# Nanobody mutations at the surface of a dinitrogenase iron-molybdenum cofactor protein

The nanobody covered a strand, a helix and the connecting loop of its target, a dinitrogenase iron-molybdenum cofactor protein. This surface mixed charged, polar and hydrophobic side chains. All structures and effects on binding were computed, and none was measured.

Target sequence: MKIAIPSETDEGLKANVSFHFGRSPYFTIIDLENSEIKNIEIIKNPFSQNHGRPGQLPEFLKNLNVELIITGGMGQRAMSFFEQMGIKVISGVSGEIETVMKNLNLLK

Starting nanobody: EVQLVESGGGQVETGGSLRLSCQASGSPLSSYRVAWFRQRPGKEREFVATISRRGGSATYGSSVKGRFTISRDNAKSTVYLQMNSLKPEDTAVYYCYAFKGIDVSWGQGTQVTVSS

This is the structural model for those sequences.
Amino acid sequence: MKIAIPSETDEGLKANVSFHFGRSPYFTIIDLENSEIKNIEIIKNPFSQNHGRPGQLPEFLKNLNVELIITGGMGQRAMSFFEQMGIKVISGVSGEIETVMKNLNLLK
Amino acid sequence: EVQLVESGGGQVETGGSLRLSCQASGSPLSSYRVAWFRQRPGKEREFVATISRRGGSATYGSSVKGRFTISRDNAKSTVYLQMNSLKPEDTAVYYCYAFKGIDVSWGQGTQVTVSS
């Protein structure tokens, strides 16, 4: 499973989940299998300084094969685009990525 | 650090074709995934296409799928965007974007103008 997490810093699992999906400076991309992290990649958000319509960032992430978003918040139009794409969204979380993933029972 | 220069833009009539090139220097392009984006003046940035490091996986934005093909030649440190069946709405500045983690580079852009 490939998970994208809007992130405030490039600190991987120690980064805080961003409340601003579309404007976060980074995405932490995690490959997760059997509650085990297989890979972590941190990328810059190509839309952080150039406003994209809600569909453009979702489409970019879909084209990186993202299957799940874990975010502090997300606008209604972005949520609708992810729904149409079959990408699950967990919204309303806060804190460090590792802690959030453990609280969601994604990590042991 | 990788440095990118786009070329191949220009003016073309509706239905025509153009091939854009993105030439890299400074670092091996083979270490980077590459995407094309486009932007019309005063409009929002739009995702066009992306290609894996080795070129085995290519994906496209819905507005260009079936008409555009992204490819790469790592021996020449070049990524291409073949644009067929061009429409006036394809008029934009096209940017290539190389990324490897937080190591990113944008090209300066090349103008594509499609006239009716």
């Amino acid at each position: 499973m490939k998970i994208a997490i809007p992130s405030e810093t490039d600190e991987g699992l120690k980064a805080n989940v961003s409340f601003h999906f579309g404007r976060s400076p980074y995405f932490t991309i995690i490959d997760l299998e059997n509650s085990e992290i297989k890979n972590i990649e941190i990328i810059k958000n190509p839309f952080s300084q150039n406003h994209g319509r809600p569909g453009q960032l979702p489409e970019f992430l879909k084209n990186l094969n993202v299957e799940l978003i874990i975010t502090g918040g997300m606008g209604q139009r972005a949520m609708s685009f992810f729904e149409q794409m079959g990408i699950k969204v967990i919204s309303g979380v806060s804190g460090e990525i590792e802690t959030v993933m453990k609280n969601l029972n994604l990590l042991k | 650090e990788v440095q990118l220069v786009e070329s191949g833009g220009g003016q073309v009539e509706t239905g025509g074709s153009l091939r854009l090139s993105c030439q890299a220097s400074g670092s091996p392009l083979s270490s980077y995934r590459v995407a094309w984006f486009r932007q019309r003046p005063g409009k929002e940035r739009e995702f066009v296409a992306t290609i894996s490091r080795r070129g085995g996986s290519a994906t496209y934005g819905s507005s260009v799928k079936g008409r555009f093909t992204i490819s790469r030649d790592n021996a020449k440190s070049t990524v291409y965007l073949q644009m067929n069946s061009l429409k006036p709405e394809d008029t934009a500045v096209y940017y290539c974007y190389a990324f490897k983690g937080i190591d990113v580079s944008w090209g300066q852009g090349t103008q594509v103008t499609v006239s009716s």

Numbering is sequential along each chain. Initially, the binder's CDR3 lay against the target strand spanning Ile40 to Lys44, its framework covered target Pro46 and Phe47, and its CDR2 met the helix at target Asn63. Each variant was made from, and compared with, the best design so far, called the working design.

## CDR3 and its surroundings

The binder bearing V104D was predicted to stick to the target better than the starting design. Valine in this CDR3 position had only packed against target Lys44. Aspartate kept that contact and added a salt bridge, which probably outweighed the loss of two hydrogen bonds to target Asn63 elsewhere. V104D was carried forward.

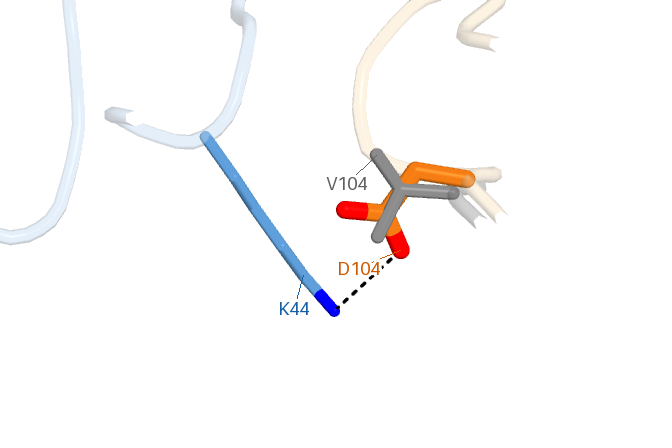
V104D beside target Lys44, with the old side chain gray, the new one orange and target residues blue. In every panel, a dashed line is a polar contact in that particular model; the discussion ignores those that don't recur across predictions.

G101N with D104S was probably indistinguishable from the working design in predicted binding. Binder Asn101 kept glycine's backbone hydrogen bond to target Glu41 and also packed against that residue, while Ser104 gave up the salt bridge and only grazed target Lys44. Gain and loss may have cancelled, and neither mutation was kept.

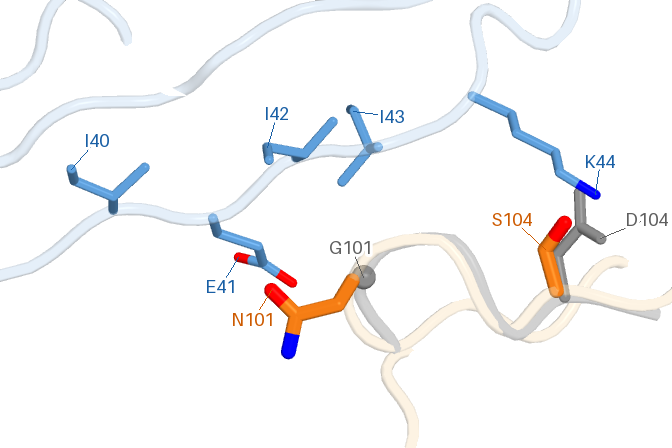
G101N and D104S beside target Ile40 to Lys44.

Predicted binding after G101P and I102V was far worse, and no reliable complex emerged. Binder Gly101 and Ile102 had made backbone hydrogen bonds to target Glu41 and Ile42, respectively. Proline lacks an amide hydrogen and restricts the backbone, so it may have disrupted this pairing, although it was not tested alone.

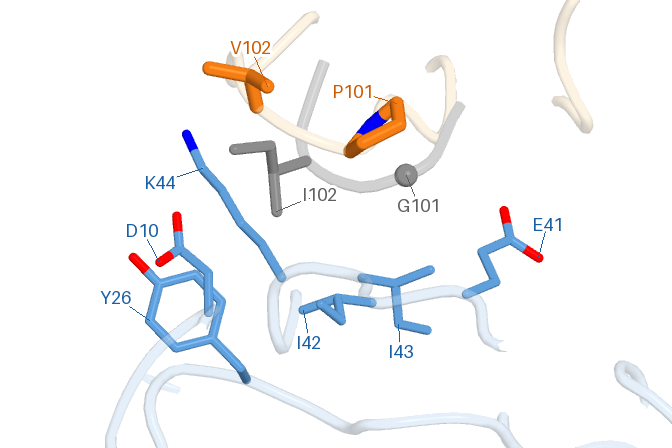
G101P and I102V laid onto the earlier pose, near target Tyr26 and Glu41 to Lys44.

As for F99L, the modelled binder ended up binding far worse, with its placement uncertain. Phe99 in CDR3 had rested against target Ile43, Phe60 and Leu64, between strand and helix. Leucine is also hydrophobic, so the loss suggested that this patch needed the ring's size or flat shape.

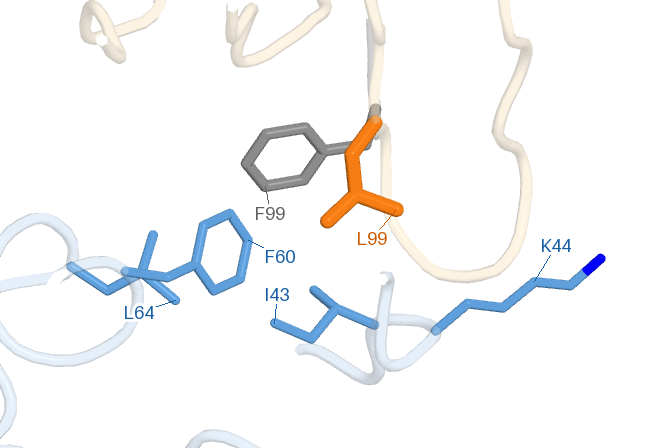
F99L with target Ile43, Lys44, Phe60 and Leu64.

The variant bearing T59S, F99Y and D104M was predicted to hold the target less well and could not be positioned reliably. It trimmed a CDR2 threonine that had contacted target Asn63, added a hydroxyl to the ring facing the hydrophobic patch, and removed the charge opposite target Lys44. Any of these could have contributed.

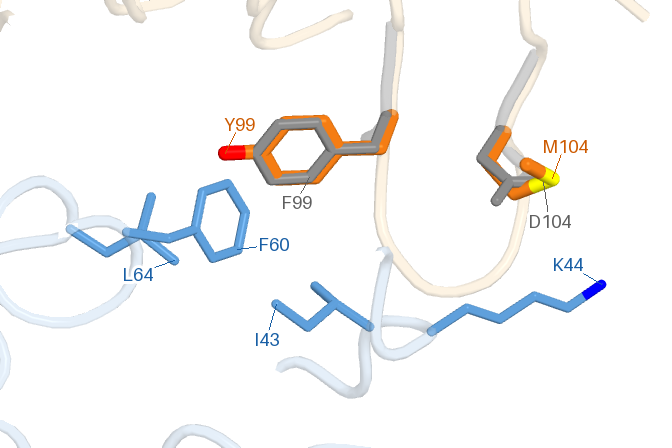
F99Y and D104M with target Ile43, Lys44, Phe60 and Leu64.

R33N, T50A and Y97N together gave a probably far looser complex, with no dependable model. Binder Arg33 in CDR1 had formed a salt bridge with target Glu41, Thr50 in CDR2 had leaned on target Asn63, and Tyr97 in CDR3 had brushed target Lys44 and Pro46. All three side chains shrank, and their effects could not be separated.

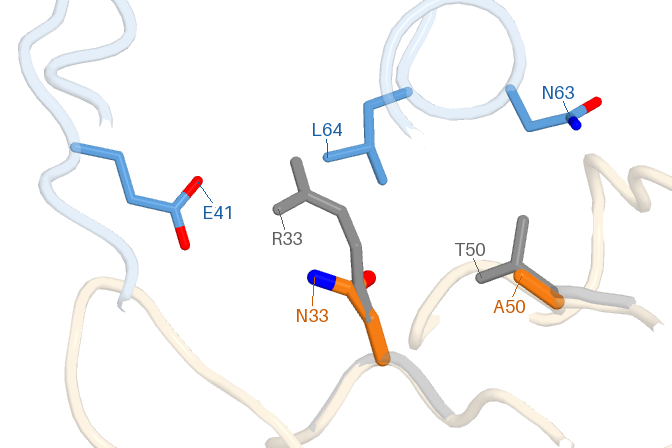
R33N and T50A laid onto the earlier pose, near target Glu41, Asn63 and Leu64.

Computed binding after G101Q and D104Y was far below that of the working design, and the arrangement was unresolved. Both mutations added bulk along the target strand, and tyrosine could not replace the salt bridge to target Lys44. Crowding was a possible cause.

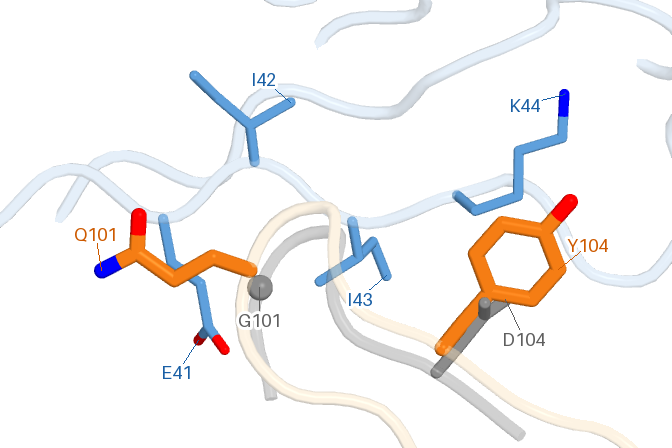
G101Q and D104Y beside target Glu41 to Lys44.

## CDR2 and the neighbouring loops

With R53H, G101N and I102V, the binder ended up binding better in the prediction. In CDR2, Arg53 had formed a salt bridge with target Glu41, whereas histidine made no lasting contact. Binder Asn101 packed against target Glu41 and hydrogen-bonded to the backbone of target Ile42, plausibly compensating. Val102 preserved isoleucine's backbone pairing and its packing on target Tyr26 and Ile42, which pointed to proline as the earlier problem. All three were carried forward.

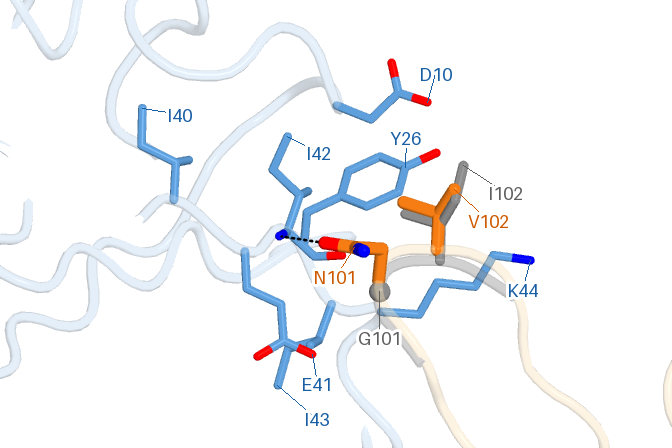
I102V and G101N with target Tyr26 and Ile40 to Lys44.

The binder bearing T50P and T59S was predicted to grip the target better. Both CDR2 threonines had contacted target Asn63, but Pro50 only skimmed it and Ser59 had no persistent partner. Meanwhile, binder Ala49 and Ile51 came to pack against target Glu59 and Phe60, respectively, suggesting a favorable resettling on the helix. Both mutations joined the working design.

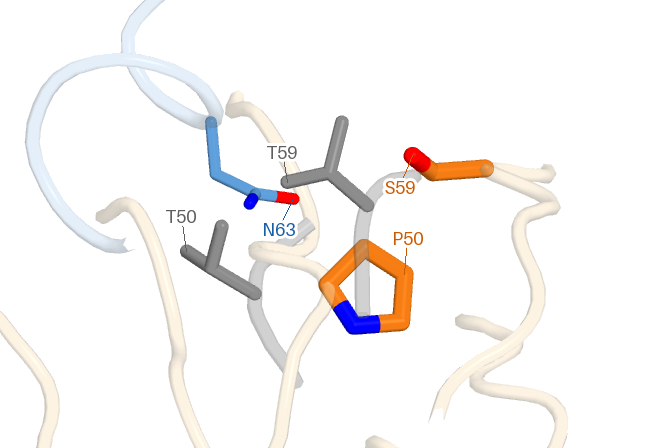
T59S and T50P near target Asn63, with the old binder laid onto the new pose.

R33I with S59H was probably far looser, and modelling yielded no trustworthy complex. Binder Arg33 had paired with target Glu41 and packed on Leu64, though it also lay near the like-charged target Lys2. Isoleucine removed its charge, while histidine enlarged a position that had lacked steady contacts. Neither effect was isolated.

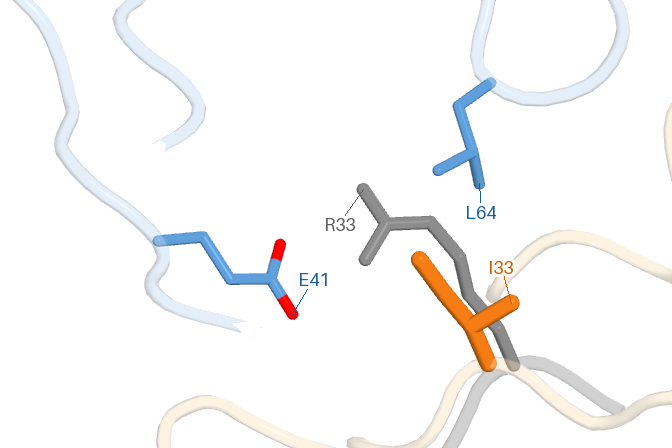
R33I with target Glu41 and Leu64.

Predicted binding after Y97E was far worse, with no clear placement on the target. Binder Tyr97 had packed against target Pro46. Aromatic rings stack well on proline, whereas glutamate probably brought a poorly compensated charge to this nonpolar contact.

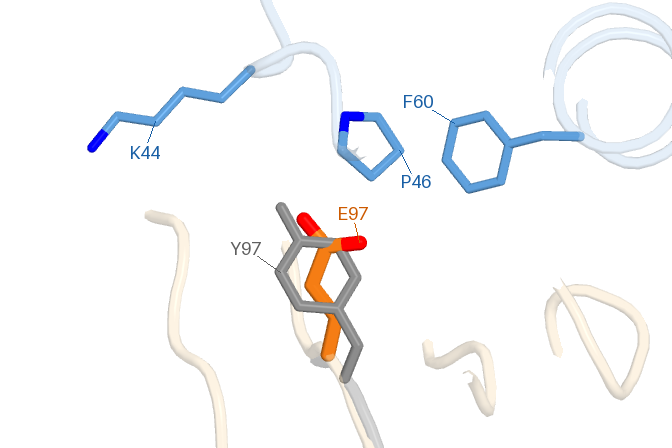
Y97E with target Lys44, Pro46 and Phe60.

As for R33I, G55S and S59H, the binder was expected to bind better. Ile33 kept the packing on target Leu64, shedding both the Glu41 salt bridge and the charge near Lys2, and binder His59 gained a hydrogen bond to target Asn65. Only G55S distinguished this variant from the far weaker R33I and S59H pair, so it was decisive in this background. Neither glycine nor serine there made steady target contact, leaving the effect unexplained, though serine may have constrained CDR2. All three were retained.

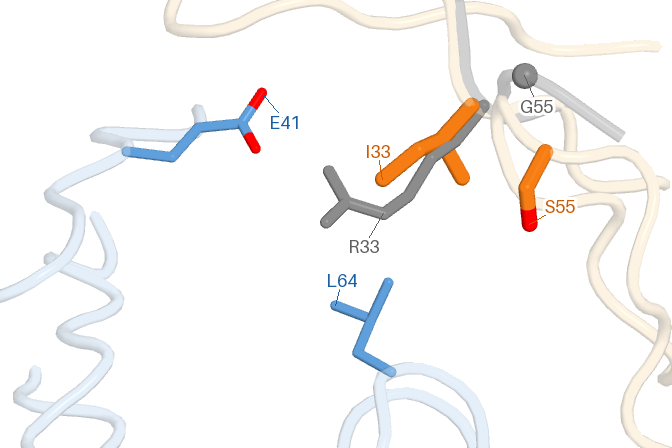
R33I and G55S with target Glu41 and Leu64.

## The hydrophobic patch and the strand edge

The variant bearing F99E, N101H and D104N was predicted to adhere far less well and had no credible pose. It put a charge where binder Phe99 had met the hydrophobic patch, replaced the asparagine bonded to target Ile42, and neutralized the partner of target Lys44. Burying glutamate was a likely cost, though not tested separately.

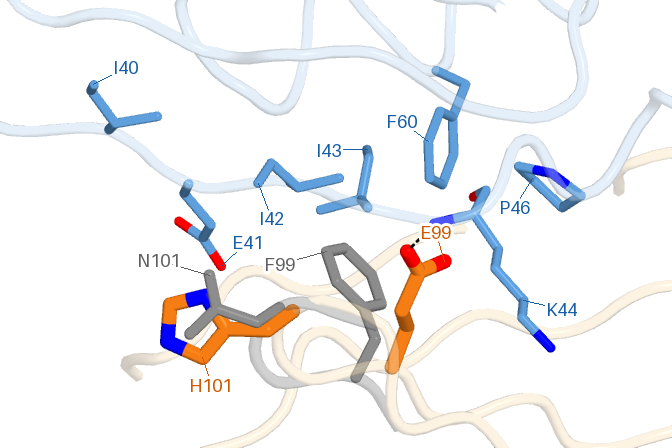
N101H and F99E with target Ile40 to Lys44, Pro46 and Phe60.

P50L with F99Q was probably far looser too, and its orientation remained undetermined. Leucine added bulk where binder Pro50 had lightly touched target Asn63, and polar glutamine replaced the ring on target Ile43, Phe60 and Leu64. The result fitted a need for phenylalanine, although P50L may have contributed.

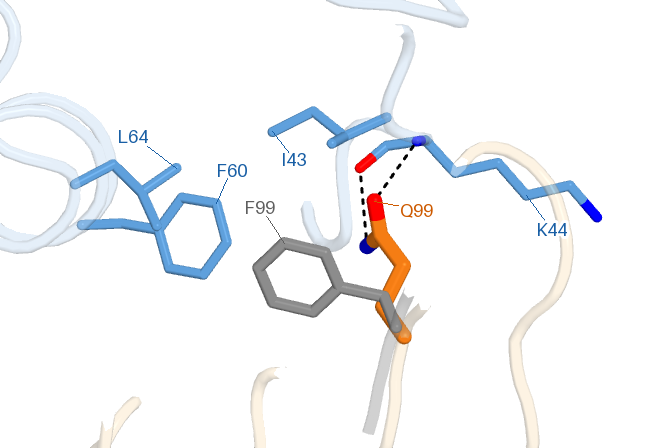
F99Q with target Ile43, Lys44, Phe60 and Leu64.

Modelled binding after H59T, V102I and D104V was on par with the working design, which stayed unchanged. Binder Thr59 kept the hydrogen bond to target Asn65 and added packing on Asn63, while binder Ile102 additionally reached target Lys44. These gains may have offset the loss of the Lys44 salt bridge and of binder Asn101's bond to target Ile42.

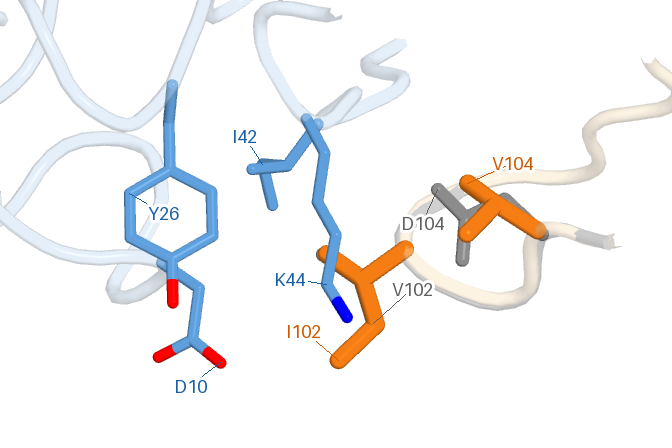
V102I and D104V with target Asp10, Tyr26, Ile42 and Lys44.

With H53R, N101G and D104T, the binder ended up with worse predicted binding. Binder His53 had by then come to pack on target Leu64 and hydrogen-bond to the Asn63 backbone, whereas arginine only grazed target Asn63 and Asn65. Gly101 kept just its backbone bond to target Glu41, and Thr104 touched target Lys44 without a salt bridge. The losses probably accumulated, and the variant was discarded.

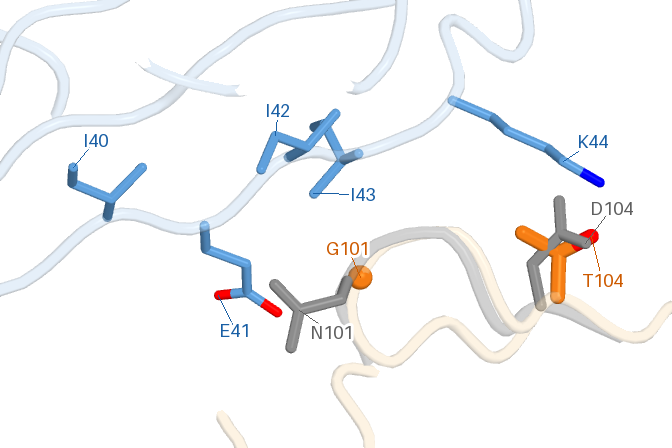
N101G and D104T beside target Ile40 to Lys44.

## The interface as a whole

The best design combined R33I, T50P, R53H, G55S, T59H, G101N, I102V and V104D. It was predicted to bind far better than the starting nanobody, with a confidently modelled interface.

Final nanobody: EVQLVESGGGQVETGGSLRLSCQASGSPLSSYIVAWFRQRPGKEREFVAPISHRSGSAHYGSSVKGRFTISRDNAKSTVYLQMNSLKPEDTAVYYCYAFKNVDDSWGQGTQVTVSS

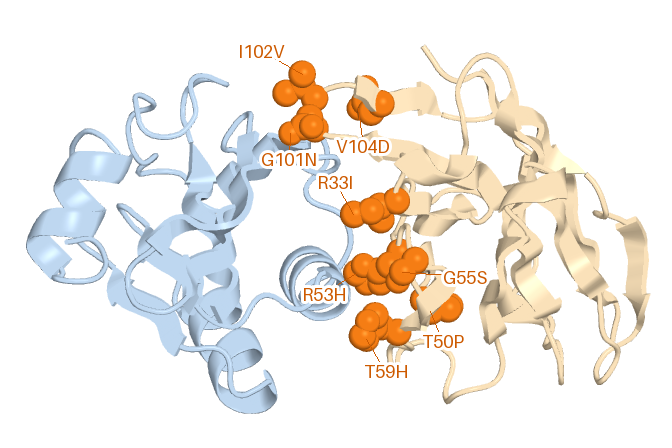
The final complex, with the target pale blue, the binder pale orange and side chains differing from the start as orange spheres.

The predictions favored two aromatic anchors in the binder: Phe99 on target Ile43, Phe60 and Leu64, and Tyr97 on target Pro46. Along the target strand, they favored backbone pairing supported by Asn101 and by valine or isoleucine at 102. Asp104 opposite target Lys44 helped, but was dispensable alongside other changes.

At the helix, the preferred binder placed Ile33, Ile51 and His53 against target Leu64 and a hydrogen-bonding histidine or threonine at 59 beside Asn65, with Pro50 nearby. Ser55 was needed when Ile33 and His59 were introduced together. The framework's Phe37 and Phe47, never varied, covered the target loop and helix.

The predictions argued against replacing Phe99, even with leucine, and against glutamate at 97. Proline, glutamine or histidine at 101 and large side chains at 104 also appeared unfavorable, although they were tested only in combinations.